Designing a minibinder against DipZ

The target is the DipZ thioredoxin-like C-terminal domain-containing protein from Corynebacterium urogenitale.

Target sequence: MERAQYFSNPAGEYTAGDHDFAKVDPAELHYSLEGLWVLDRQSTRTGGDGKSSVLRLNYRAARVQLVVSGRGEVQVTFGDGSTKAFPVRSDGTIDLFKEDTQQLGELALRVTGDVELYSFTFG

Starting binder: MRRIEVRLEIYVEEYPDGPYIFLELYIKSPKGREFRQNFRAADPESARRLLRIMLRNGREYIEEVLAQ

Co-folded model of the target and the binder:
């Protein structure tokens, strides 16, 4: 997926293959993985049925985008408890939010279907 | 002056399962907003596809900041 330096789970766990990550709160401007994930060489996807799989991102930006491929849905819960769903019908970039001013917060991301996650874009 | 700073880095790092190509794009608007996008690619073909996405996203950001 992204570089290991932005990954808050133990650095030794950032290896290709199947994982069951313990919950770790992401450091400032980092992400973390919880539950079943499959790390490929350039992307990641949920393992098993995906129900235990959560990505957490600690952001500081006016805009956060997610680069994905495949078909399915991405569900994001923001720090205020609100939840948004984003359909994935082809490869592309999803705008998770776009505001006029820098936002500081955490989001929790879940996936249904056959979606691969490549990277976050901050603006 | 309306200067937009752009830095694009493409480099290779060796990992136990082979080399990876890293793509990093940074853009700073005249008002100081920062755009950051990073990819890790497993091979040159994948790097080309991800670079196309990266440059499209960067162009869209530049157009947005120039419209302000």
């Amino acid at each position: 997926m992204e570089r290991a330096q932005y990954f808050s789970n133990p650095a030794g766990e950032y290896t290709a293959g199947d994982h069951d990550f313990a919950k770790v709160d992401p450091a400032e401007l980092h992400y973390s993985l919880e539950g079943l994930w499959v790390l490929d060489r350039q992307s990641t996807r949920t393992g098993g049925d995906g129900k235990s799989s959560v990505l957490r991102l600690n952001y500081r930006a006016a805009r956060v985008q997610l680069v994905v491929s495949g078909r399915g849905e991405v569900q994001v819960t923001f720090g205020d408890g609100s939840t948004k769903a984003f359909p994935v019908r082809s490869d592309g970039t999803i705008d998770l939010f776009k505001e006029d001013t820098q936002q500081l917060g955490e989001l929790a991301l879940r996936v249904t279907g056959d979606v691969e996650l490549y990277s976050f874009t901050f603006g | 002056m309306r200067r937009i700073e752009v830095r694009l880095e493409i480099y290779v790092e060796e990992y136990p399962d082979g080399p990876y190509i890293f793509l990093e794009l940074y853009i700073k608007s005249p008002k100081g907003r920062e755009f950051r996008q990073n990819f890790r690619a497993a091979d040159p073909e994948s790097a080309r596809r991800l670079l196309r996405i990266m440059l499209r996203n960067g162009r869209e950001y530049i157009e947005e900041v120039l419209a302000q």

All structures and binding effects here are model predictions, so experiments might show something different.

1. Problem: How does the starting binder respond to P19D+R40W+L50M? Solution: Predicted binding is weaker. Asp19 keeps the backbone hydrogen bond to target Arg41, and Met50 still packs against target Tyr118, adding Gln42. On strand 3, however, Trp40 trades arginine's contacts with target Tyr14 and Arg41 for packing against target Arg3, which loses its salt bridge to binder Glu24. That rearrangement may be the cost.

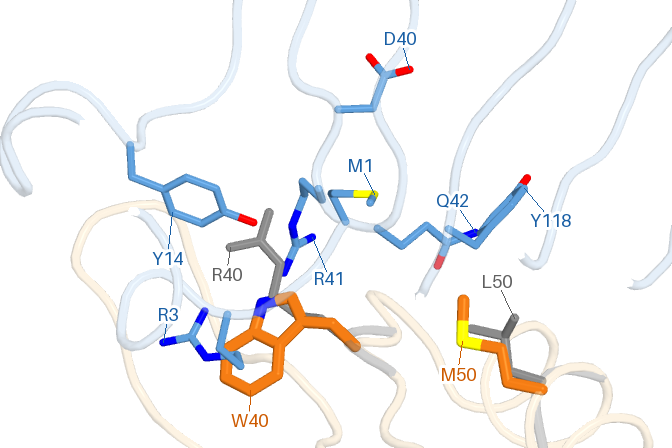
R40W and L50M near target Arg3, Tyr14, Arg41 and Tyr118, with old side chains gray, new ones orange and target residues blue. Here and below, any dashes link polar atoms that lie close in one sampled model; the text goes by what most predictions agree on, which may be fewer bonds.

2. Problem: What follows from E13L+R33H+L50S? Solution: The set is predicted to be damaging. Leu13 cannot keep glutamate's salt bridge to target Arg3, and small, polar Ser50 gives up the helix's packing on target Tyr118. Either loss could matter, while position 33 only grazes the target before and after.

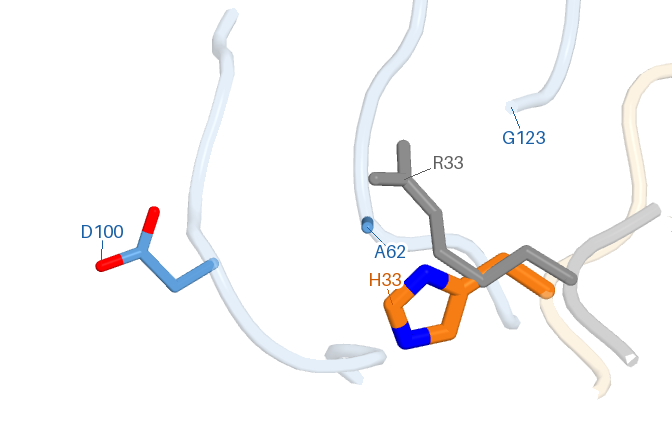
R33H near target Ala62, Asp100 and Gly123.

3. Problem: What does E34V+A42W+E64Q do? Solution: Predicted binding is far weaker, and the complex cannot be placed reliably. Binder Ala42 had rested against target Arg41, where tryptophan may be too bulky, and neutral Gln64 cannot reproduce the salt bridges to target Arg63 and Lys98. Both explanations are tentative.

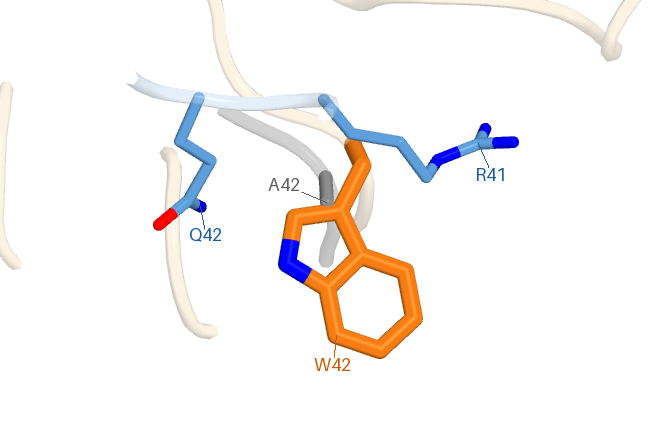
A42W beside target Arg41 and Gln42.

4. Problem: How does M1L+Q37Y fare? Solution: The pair is predicted to be damaging, though the binding arrangement is uncertain. Binder Met1 had no steady contact, whereas Gln37 on strand 3 packed against and hydrogen-bonded to target Thr121. A poorly fitting aromatic ring there is the likelier cause.

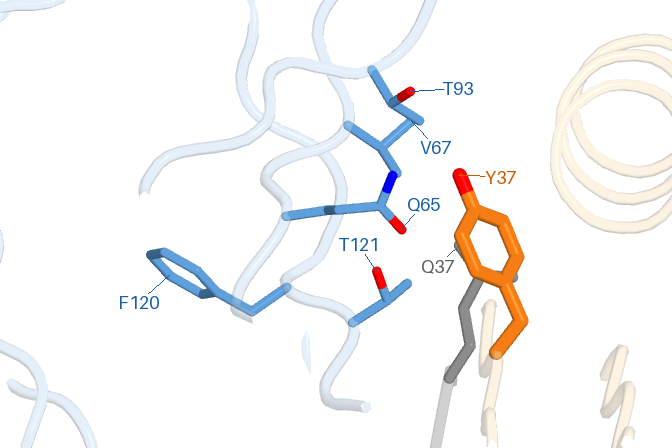
Q37Y near target Gln65, Val67 and Thr121.

5. Problem: What comes of F35Q+R36Y+S46T? Solution: Predicted binding is stronger, and this becomes the current lead. Gln35 still packs on target Thr121, and Tyr36 retains the backbone pairing with target Phe122. In the helix, Thr46 keeps serine's hydrogen bond to target Gln42 and adds packing, plausibly through its methyl group. Binder Asp17 gains a salt bridge to target Arg41, while binder Glu13 loses its own to target Arg3. No edit can be credited alone.

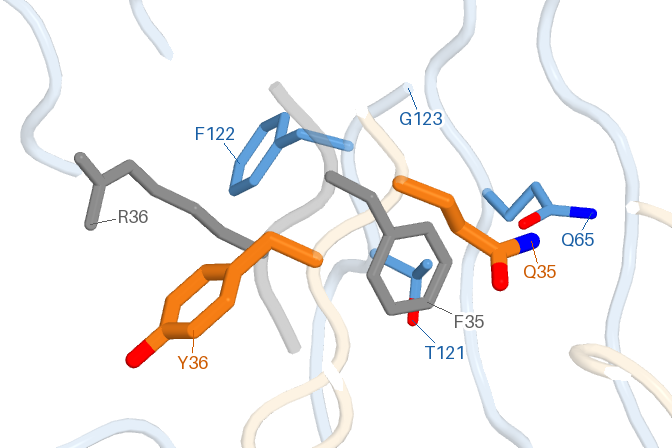
F35Q and R36Y alongside target Thr121, Phe122 and Gly123.

6. Problem: What is the effect of A41L, at the end of strand 3? Solution: It is predicted to be advantageous and joins the current lead. Alanine hardly reached target Gln42, but leucine packs against both it and target Tyr118. The longer hydrophobic side chain seems to fill available space, and binder Phe39 regains its packing on that tyrosine.

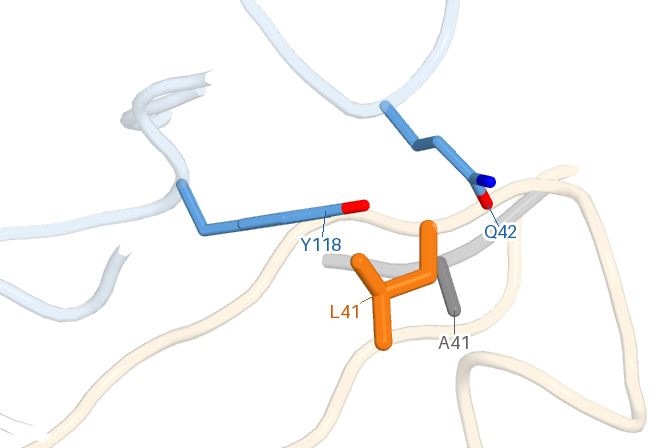
A41L beside target Gln42 and Tyr118.

7. Problem: What happens with Y36F? Solution: Predicted binding is essentially unchanged, so the current lead stays. Both residues pair with target Phe122 through the backbone, suggesting that the hydroxyl contributes little.

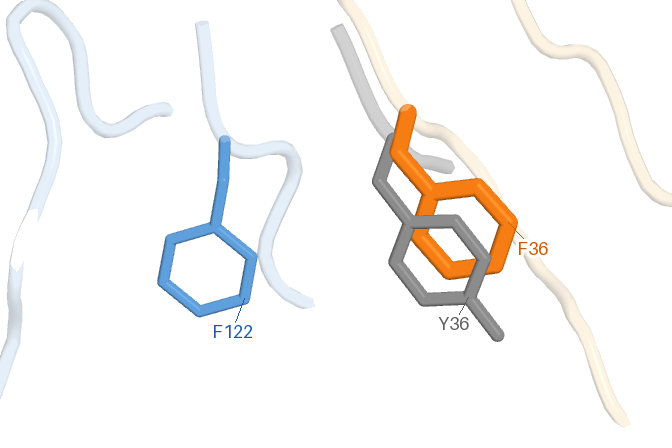
Y36F beside target Phe122.

8. Problem: What does the loop edit Y15E bring? Solution: It is predicted to be tolerated, without a gain, and is not kept. Neither side chain steadily contacts the target, so the added charge apparently finds no partner.

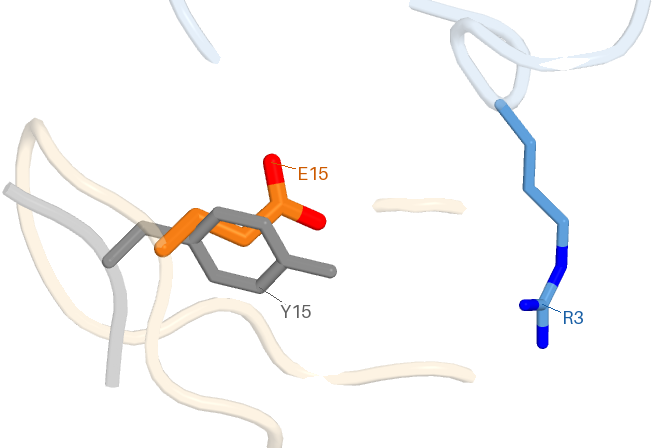
Y15E with target Arg3.

9. Problem: How does Y11F+F39Y compare with the current lead? Solution: Predicted binding is about the same, and the lead stands. On strand 1, Phe11 lacks the hydroxyl that bonded to target Arg3. Tyr39 keeps packing on target Val67 and Ser119 but leaves Tyr118. Neither lost contact appears essential.

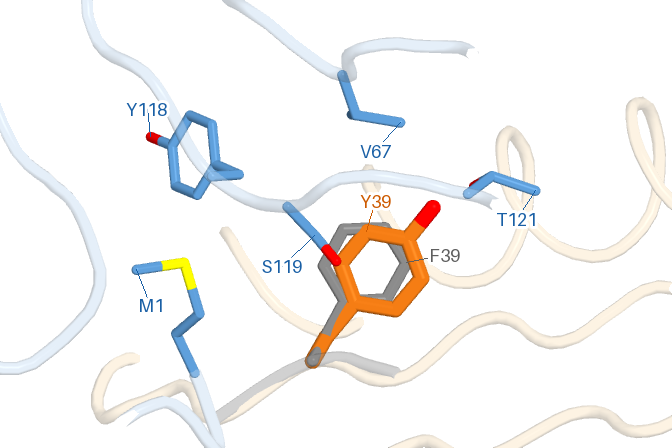
F39Y among target Val67, Tyr118 and Ser119.

10. Problem: Where does F39L+E60R take the design? Solution: The pair is predicted to be advantageous and is carried forward. The smaller Leu39 packs only on target Val67, while Arg60 in the helix just brushes target Gln65 and Asp95, which glutamate did not. Binder Ile53 gains packing on target Gly92, and binder Asn57 switches its hydrogen bond from target Thr93 to Gln65. The helix may sit better, but the edited residues' own contacts do not explain the gain.

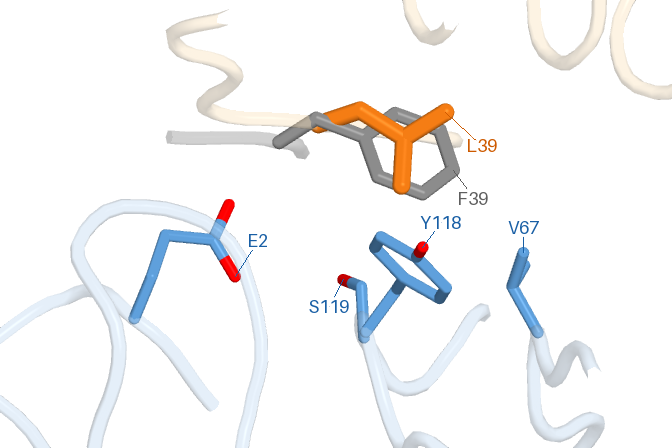
F39L near target Val67, Tyr118 and Ser119.

11. Problem: What results from L39A+L50I? Solution: The pair is predicted to be tolerated but no better, and is set aside. Both positions lose packing on target Val67, and Ile50 also leaves target Asp91 while holding Tyr118. Keeping a hydrophobic group against that ring may be enough.

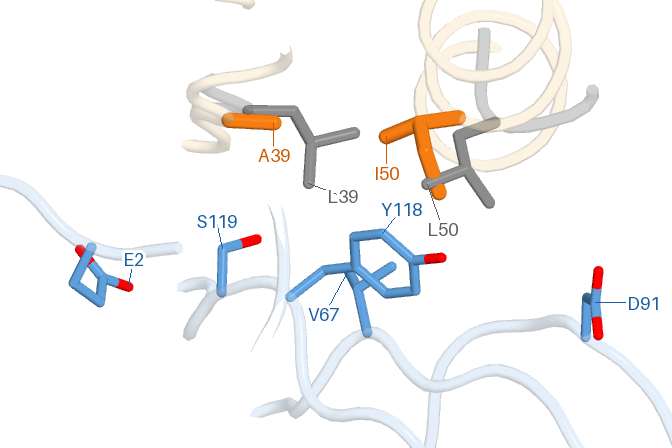
L39A and L50I near target Val67, Asp91, Tyr118 and Ser119.

12. Problem: How does the current lead take D43P+L50I+E64K? Solution: Predicted binding is much weaker, with no dependable placement of the binder. Ile50 was tolerated in step 11, so suspicion falls on the other edits. Proline could disturb the loop where Asp43 made a backbone hydrogen bond to target Gln42, and Lys64 replaces a salt bridge to target Arg63 with possible repulsion.

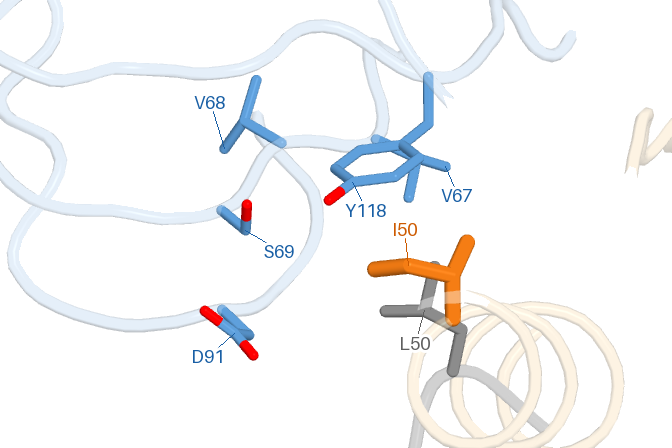
L50I near target Val67, Asp91 and Tyr118.

13. Problem: What about R40I+D43E+R49I? Solution: These edits are predicted to be severely damaging. Glu43 keeps the backbone bond to target Gln42, and position 40 touches only lightly either way, but Ile49 removes the helix's salt bridge to target Asp91. The binder shifts, pulling its Leu39 and Leu41 off their packing partners. The salt bridge may have helped hold it in place.

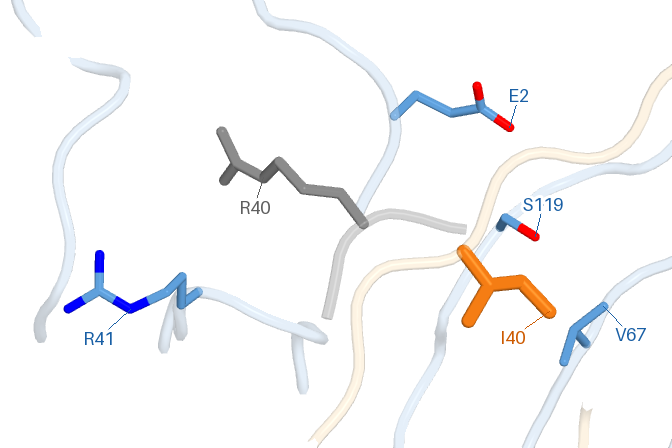
R40I near target Glu2, Arg41 and Ser119.

14. Problem: What does L41Y+A42W change? Solution: Predicted binding is far weaker. Tyr41 retains packing on target Gln42 but loses Tyr118, as does binder Thr46. Trp42 keeps alanine's contacts and adds packing on target Gln42, yet two large rings may crowd this corner. A42W also featured in step 3, though it is never tested alone.

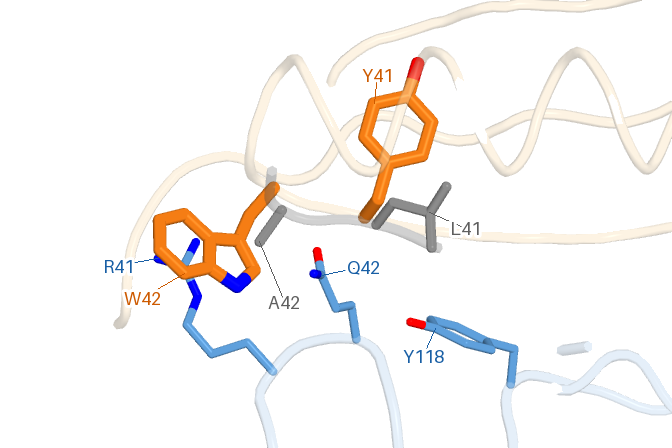
L41Y and A42W against target Arg41, Gln42 and Tyr118.

15. Problem: How does E34N+Y61F turn out? Solution: The pair is predicted to be tolerated, with no real gain, and the current lead remains. Position 34 still only skims target Phe122 and Gly123. In the helix, Phe61 packs more closely on target Arg63 than tyrosine did, apparently to little effect.

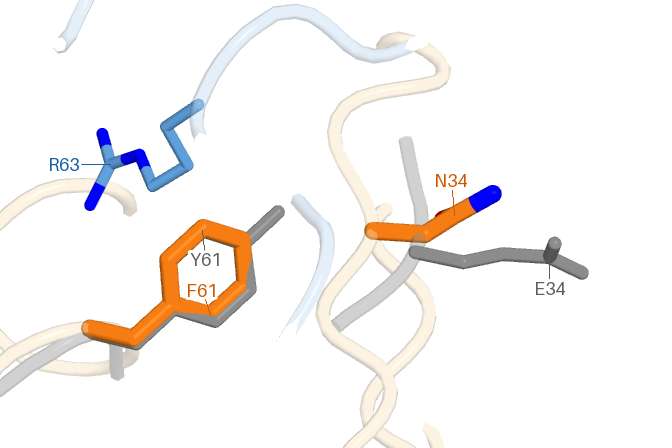
E34N and Y61F with target Arg63.

16. Problem: What is the outcome of L23Y+M54Q+E63R? Solution: Predicted binding is stronger, giving a new current lead. Binder Met54 had no steady contact, but Gln54 reaches from the helix to pack on target Val67 and hydrogen-bond to target Thr93 and Thr121. Its amide suits those hydroxyls and is the likeliest contributor, although not isolated. Tyr23 only grazes target Arg3, and binder Arg63 has no steady partner. Binder Asn38 also gains a hydrogen bond to target Glu2.

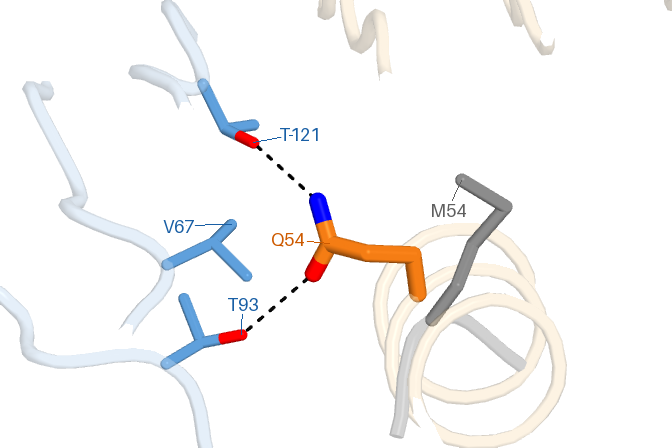
M54Q among target Val67, Thr93 and Thr121.

17. Problem: What difference does E34M make? Solution: Predicted binding hardly moves, and the edit is not kept. Like glutamate, methionine merely brushes target Phe122 and Gly123, so this side chain seems to matter little.

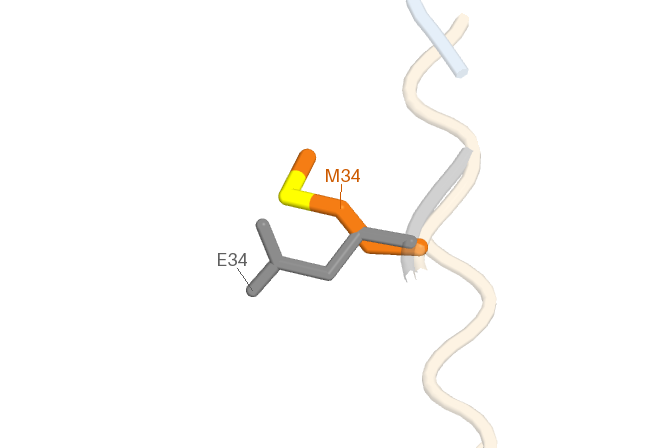
E34M, with no target residue close enough to be drawn.

The best design is the lead from step 16, carrying L23Y+F35Q+R36Y+F39L+A41L+S46T+M54Q+E60R+E63R. Its predicted binding is far stronger than the starting binder's, and its interface is modelled with confidence.

Final binder: MRRIEVRLEIYVEEYPDGPYIFYELYIKSPKGREQYQNLRLADPETARRLLRIQLRNGRRYIREVLAQ

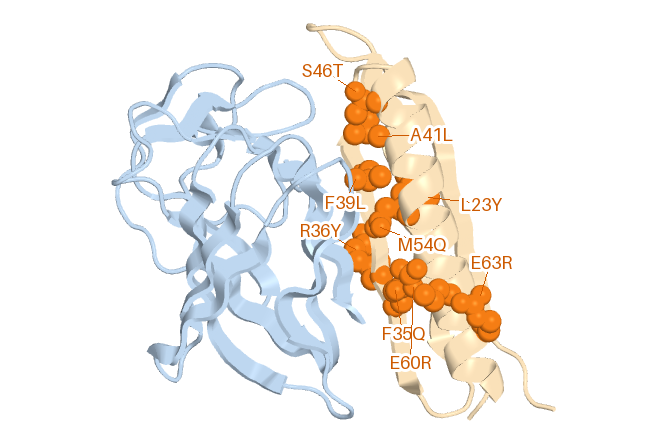
The final complex, with the target pale blue, the binder pale orange and side chains that differ from the start as orange spheres.

The predictions favor a binder whose strand 3 lies along the target's Ser119 to Phe122 strand, held by backbone bonds from positions 36 and 38. Around target Gln42 and Tyr118, they favor medium-sized packing groups: leucine at binder position 41, the only isolated gain, threonine at 46 and leucine or isoleucine at 50. Glutamine at 54 suits the target's Thr93 and Thr121. The favored design also pairs opposite charges, with binder Asp17, Glu24 and Glu64 meeting target Arg41, Arg3 and Arg63, respectively, and binder Arg49 meeting target Asp91. Binder positions 15, 34 and 39 appear permissive.

The predictions disfavor large aromatics at binder positions 37 and 40 to 42, proline at 43, serine at 50, and losing the native charge at 49 or 64. These cautions all come from combined edits, so each remains an inference.